Swapping residues in a minibinder against a Staphylothermus marinus DUF3368 protein

The target is the DUF3368 domain-containing protein from Staphylothermus marinus: MCSGNITILVYGDMLLFETINDLLSKLGFKTQYVISSKEYLVKIIKEDYSEKNTIDYAIILNSESIEEIYSYMEKAGLVITNNCIEDNNIVCIKDNDKTYVASILFSLLGIPIDELMKIVDREHRRIVLKAYTYLMYRVINNEVKRLV

The starting binder has 78 residues in three helices: MTLEEFEEMRQGYIKIVEEYDAAGDAESEEAVRKFKAAFADLAEKYEALFEKALKAFSPAQQEVFRAFREKVKKLRSQ

Folding the sequences together gives this model.
Amino acid sequence: MCSGNITILVYGDMLLFETINDLLSKLGFKTQYVISSKEYLVKIIKEDYSEKNTIDYAIILNSESIEEIYSYMEKAGLVITNNCIEDNNIVCIKDNDKTYVASILFSLLGIPIDELMKIVDREHRRIVLKAYTYLMYRVINNEVKRLV
Amino acid sequence: MTLEEFEEMRQGYIKIVEEYDAAGDAESEEAVRKFKAAFADLAEKYEALFEKALKAFSPAQQEVFRAFREKVKKLRSQ
């Protein structure tokens, strides 16, 4: 039976993985994780029995190989990366701050900003705001480019 | 809305964060209420623009975003 689990792959960044898992726990989600070489998988679950492992989001920072990014684009529903290739399935980011990247993910998952603001440390609140306005900046920039 | 107007609005939210942080703790009911109202307002604005923002992604990815957001709603505590 499909339970609607969400699987997030964090590639090669244990600190980002720990940040995401910690924040998910503080937001009240139940998670499981699997660590295998450079792949850190976080599953947001409802039940202990999981369905087939598919990757819904892949977060790939500081990859030295474009081929790795393309490989994960074939496996995952979306790739968040700082190696910005022009592709409609890539969320291109330029800030590697762990809270920023986690917040980008959470904004895409639809977690309300006020819920995240309650649980982050004081010094991170401005970066959460920056992350949550990312998609709005994309829309506004796109409209400006069309006028040119 | 222009980028300049949007950035001015965002700077306004940053100022509210700074005022809340300066209050120290939750003893200032006014600071807490203003903070909560501002970020509830921002959350609504974000959701109102979400469908426009999705157009930057492929149709397949748009379905993924919508499906995952529904999954998140079901996975959050009752």

Binder helix 1 follows a target helix from its charged end (R122, R125, R126) to a hydrophobic stretch (M136, Y137, I140). Helix 2 covers target I113, M117 and M136, while helix 3 reaches a patch around target I6, F29 and L109, with acidic E115 nearby. The structures are predicted, and every binding outcome is computed from them, not measured. Each trial changes the baseline, meaning the best design so far.

Trial 1. If the starting binder gets L3D and A53L, it is predicted to bind far less strongly. Binder L3 normally rests on target Y137 and I140, and A53 just grazes V139. The variant cannot be placed reliably, so charge on a greasy patch and crowding at 53 are only possible causes.

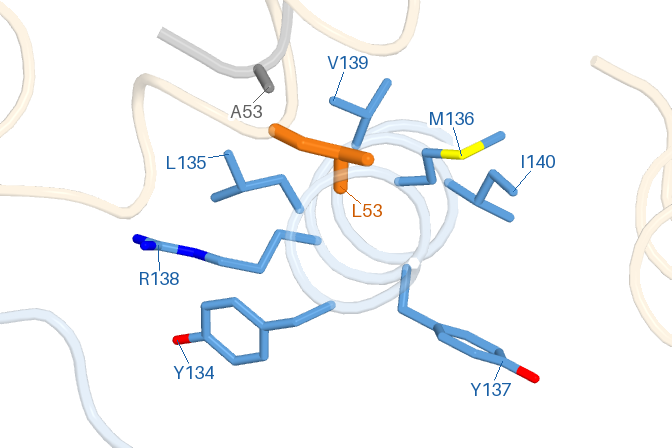
A53L overlaid on the earlier pose near target M136 and V139, with the old side chain gray, the new one orange and target residues blue. The close-ups each come from a single predicted structure, whose polar contacts are dashed; some don't hold up in repeat predictions, and the text doesn't count them.

Trial 2. Under F57T and R76E, predicted affinity drops sharply. In the baseline, loop residue F57 lies against target L78 and N88, and R76 in helix 3 forms a salt bridge with target E115. No dependable pose emerges, but glutamate would plausibly turn that attraction into repulsion.

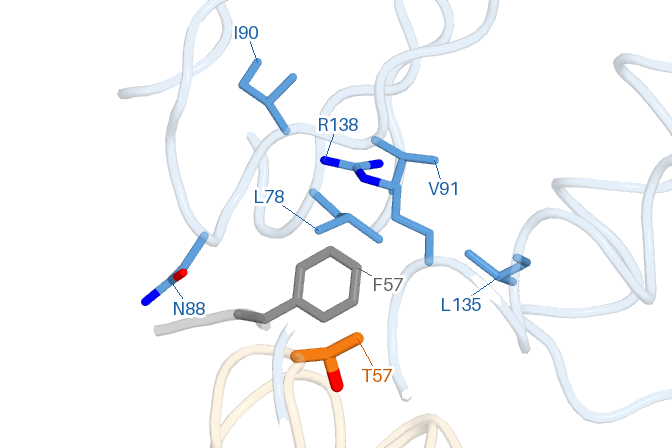
F57T with target L78, N88 and V91.

Trial 3. The F6T and F65Y swaps reduce modelled affinity. T6 keeps target Y137 and I140 but loses T133 and M136, probably because it is too short. As the binder shifts, position 65 trades target Y57, L78 and L108 for L109, so either swap could be responsible.

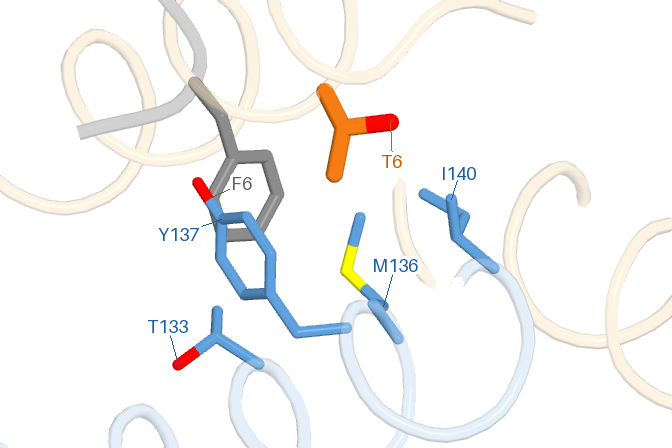
F6T with target T133, M136, Y137 and I140.

Trial 4. With L3V and F6M, the binder is expected to bind about as strongly, and the baseline stays. V3 retains target I140, while M6 still reaches M136, Y137 and I140. Keeping both side chains hydrophobic seems to preserve enough of this patch.

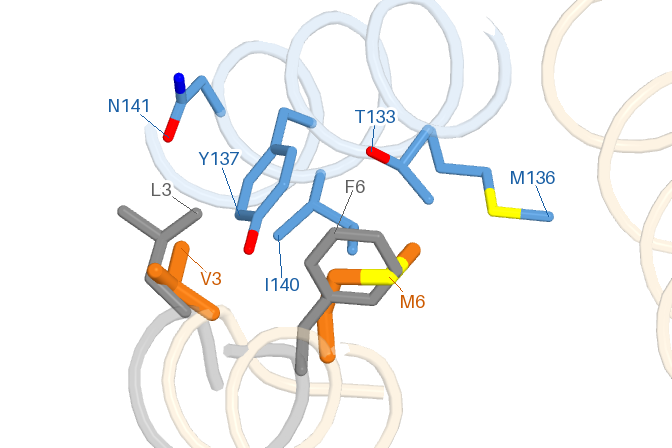
F6M and L3V with target M136, Y137 and I140.

Trial 5. Under S58H and R76N, computed affinity goes down. Loop residue S58 only brushes target N88 and N89, whereas R76 has a salt bridge that neutral asparagine cannot replace. That is a reasonable suspect, though the variant's placement is too uncertain to check.

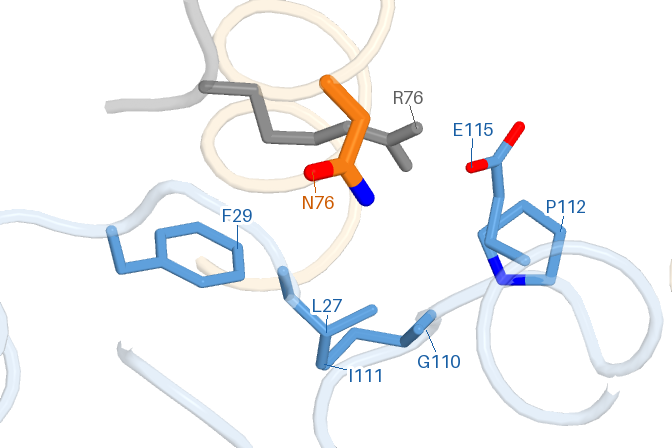
R76N with target F29, P112 and E115.

Trial 6. The E18W and Y46I swaps greatly reduce predicted affinity. They remove the acid that pairs with target R126 and the helix 2 tyrosine that hydrogen bonds to the target S107 backbone. Losing those polar groups may matter, but there is no trustworthy pose to inspect.

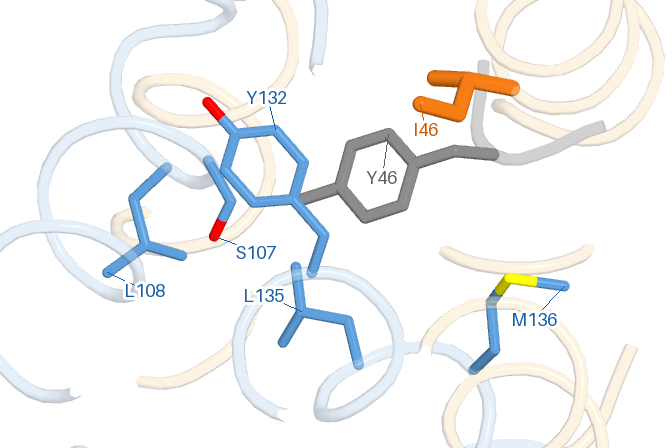
Y46I overlaid on the earlier pose, with target S107, L135 and M136.

Trial 7. Given Y46Q and F65E, the binder is predicted to bind more strongly, and this becomes the baseline. Position 46 moves its hydrogen bond from the target S107 backbone to that of I113 and rests against Y132, a job well suited to a flexible amide. E65 leaves the old phenylalanine's pocket for target L147 and V148, bonding to the V148 backbone. Binder F50 and F57 also pick up L147. The credit belongs to the pair.

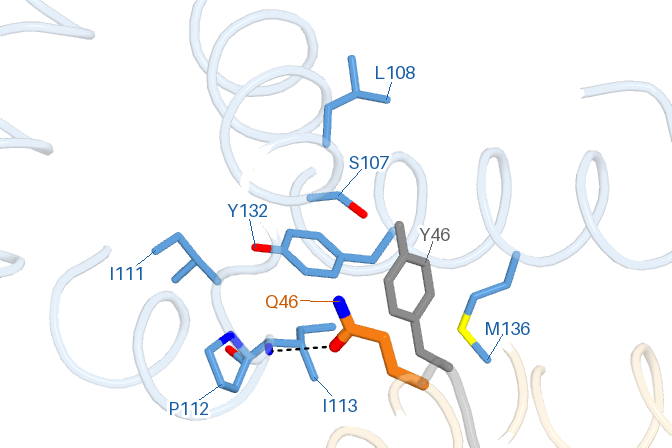
Y46Q with target S107, I113 and Y132.

Trial 8. Under A43L and V72I, modelled affinity falls steeply. L43 in helix 2 adds target I113, and I72 in helix 3 exchanges target F29 for G110. The binder moves and Q46 loses its hydrogen bond, suggesting that extra bulk disturbs a close fit.

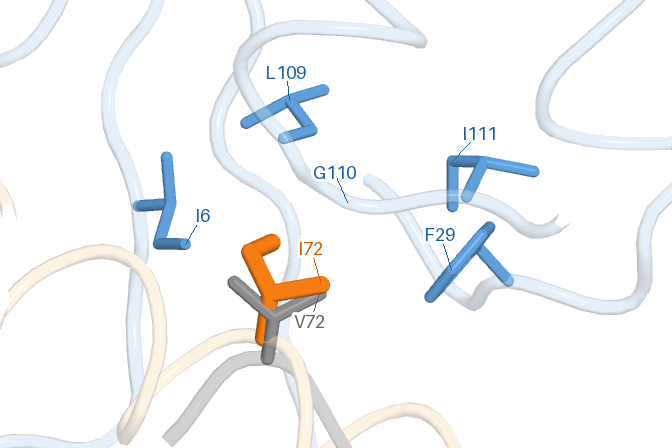
V72I with target I6, F29, L109 and G110.

Trial 9. The D21Y and D25I swaps cut predicted affinity severely. Binder D21 forms a salt bridge with target R125, and loop residue D25 sits at the edge of R122. The variant has no reliable pose, but removing two acids beside these arginines likely spoils the charge match.

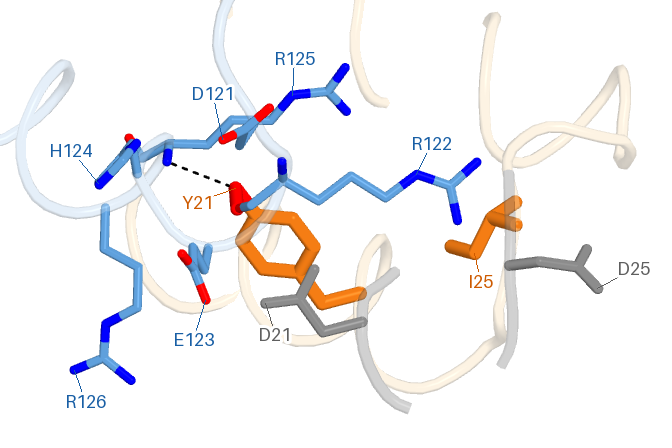
D21Y and D25I with target R122, R125 and R126.

Trial 10. With F6L and K45R, binding is expected to be much weaker. L6 loses target T133, while position 45 only skims M136 either way. The Q46 hydrogen bond also goes, as do the contacts of F50 and F57 with target L147. Methionine gave up T133 without a clear cost, so the local contacts don't explain this drop.

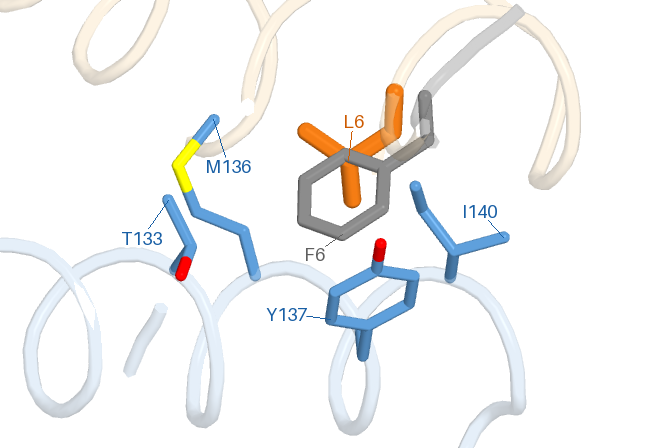
F6L with target T133, M136, Y137 and I140.

Trial 11. Under E65L and R76M, computed affinity goes far down. In a shifted pose, L65 leaves the target's C-terminus for Y57. M76 still touches target E115 but makes neither the salt bridge nor the arginine's hydrogen bond to the L27 backbone, which suggests that length alone is a poor substitute.

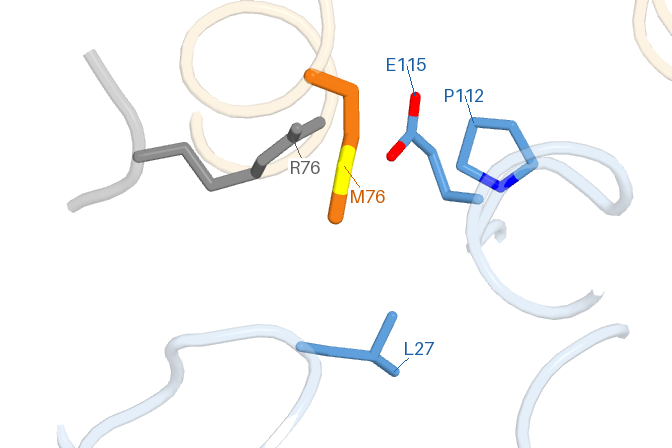
R76M with target L27, P112 and E115, the old binder overlaid on the new pose.

Trial 12. The L3Y and L75D swaps strongly reduce predicted affinity. Y3 keeps target Y137, but D75 gives up the leucine's whole site on target I6, F29, I44, I45 and K46, and the binder shifts. The cost of burying a carboxylate there is the likelier cause.

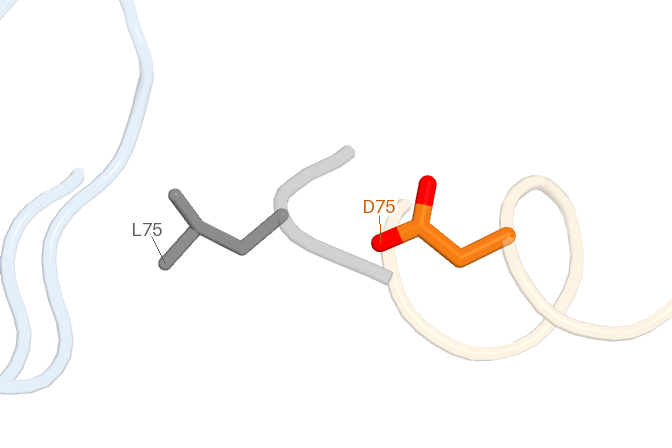
L75D, the old binder overlaid on the new pose, with no target residue near enough to draw.

Trial 13. If the binder gets L54P and F57I, it is predicted to bind about as well, so neither is kept. Both positions let go of target L147, and I57 settles on L78 as the pose adjusts. Proline usually disrupts helices, but may be tolerated this near the end of helix 2.

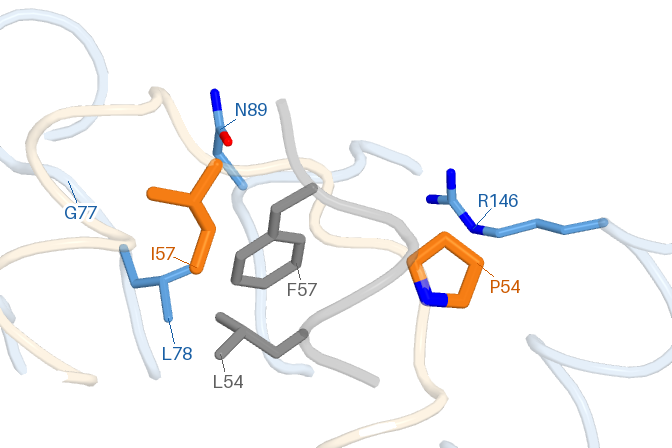
F57I and L54P with target G77, L78 and N89, the old binder overlaid on the new pose.

Trial 14. Under M1E and R69K, modelled affinity drops a long way. The binder's first residue loses target I140, and position 69 in helix 3 goes from lying on target G110 to grazing L109. The binder also shifts, so the damage may extend beyond these two small contacts.

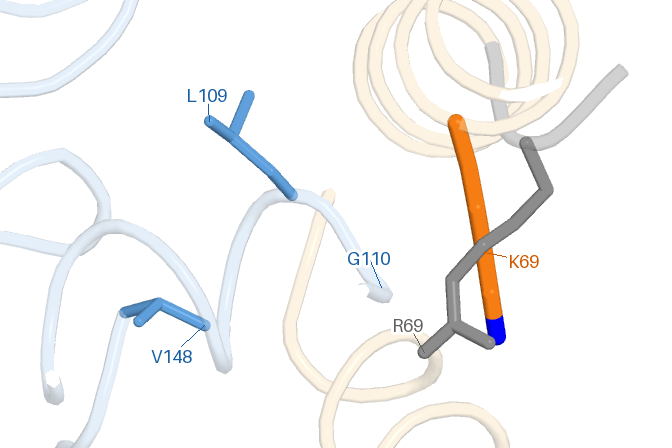
R69K with target L109, G110 and V148.

Trial 15. The R10T and R76I swaps greatly lower predicted affinity. T10 in helix 1 keeps target T133. I76 touches target I111 and E115 but loses the salt bridge and the L27 hydrogen bond, again pointing to the missing arginine. The Q46 hydrogen bond disappears too.

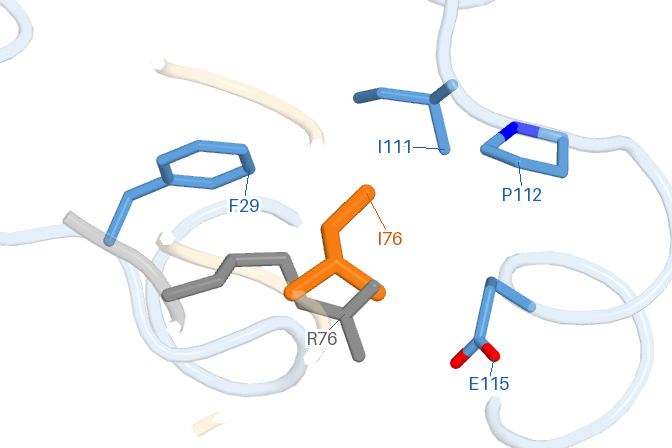
R76I with target F29, I111 and E115, the old binder overlaid on the new pose.

Trial 16. With V17D and L49R, the binder is expected to bind far less strongly. It adopts a different pose in which neither new residue holds a contact. L49 in helix 2 had been nestled against target M136, V139 and I140, a surface probably ill suited to a charge.

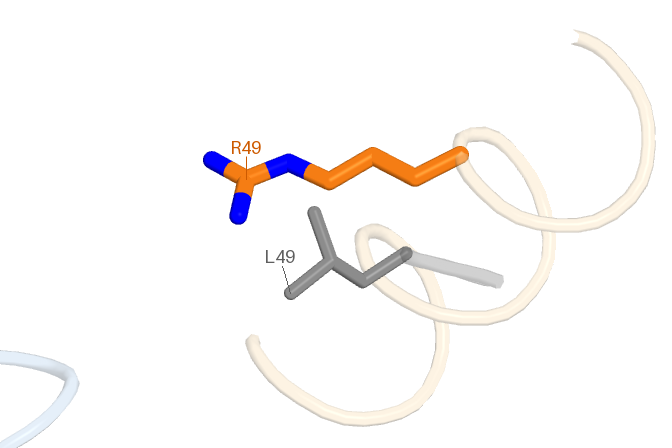
L49R, the old binder overlaid on the new pose, with no target residue in drawing range.

Trial 17. Under V17I and E65M, predicted affinity goes up, and both join the baseline. Where valine only skimmed target R125, R126 and L129, isoleucine sits against all three, its extra carbon perhaps filling a gap beside the leucine and the arginine stems. M65 releases the target's C-terminus and just brushes Y57 and L108. The pose shifts, bringing binder F50 onto target G110 and F57 back to L78. Neither swap is tested alone.

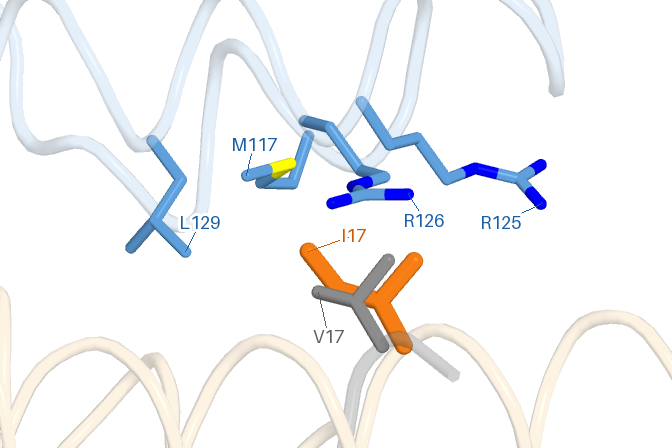
V17I with target R125, R126 and L129.

Trial 18. The Q46E and E63L swaps reduce computed affinity. E46 keeps the bond to the target I113 backbone and the contact with Y132, and position 63 in helix 3 stays off the interface. Those contacts don't explain the loss, although a partly buried charge or the accompanying pose shift might.

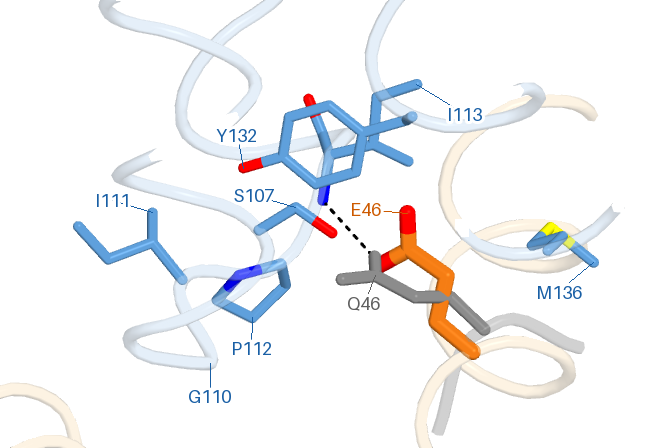
Q46E with target I113, Y132 and M136.

The best design comes from trial 17. It carries V17I, Y46Q and F65M relative to the start and is predicted to bind far better, with a confidently modelled interface: MTLEEFEEMRQGYIKIIEEYDAAGDAESEEAVRKFKAAFADLAEKQEALFEKALKAFSPAQQEVMRAFREKVKKLRSQ

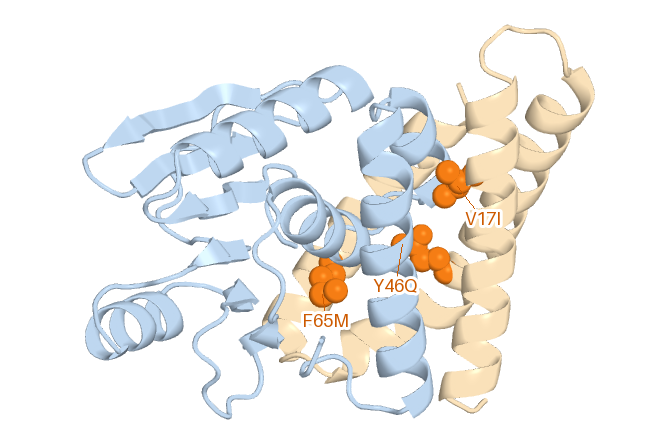
The final complex, with the target pale blue, the binder pale orange and side chains that differ from the start as orange spheres.

Since all swaps came in pairs, the preferences at single positions are inferences. On helix 1, the predictions favor leucine or valine at 3 and phenylalanine or methionine at 6 for the patch around target Y137, then isoleucine at 17 and an acid at 21 facing the target arginines. On helix 2 they favor neutral glutamine at 46 for the target I113 backbone and leucine at 49 for M136, V139 and I140. Binder F35, F39 and L42 add hydrophobic cover but were never varied.

Further along, the predictions favor a hydrophobic residue at 57, V72 and L75 alongside the untested F68, and arginine at 76 beside target D114 and E115. Every pair that replaces R76 does worse, while position 65 follows no simple rule. They argue against putting charges at 3, 49 or 75, stripping acids from beside the target arginines, and adding bulk at 43 and 72 together.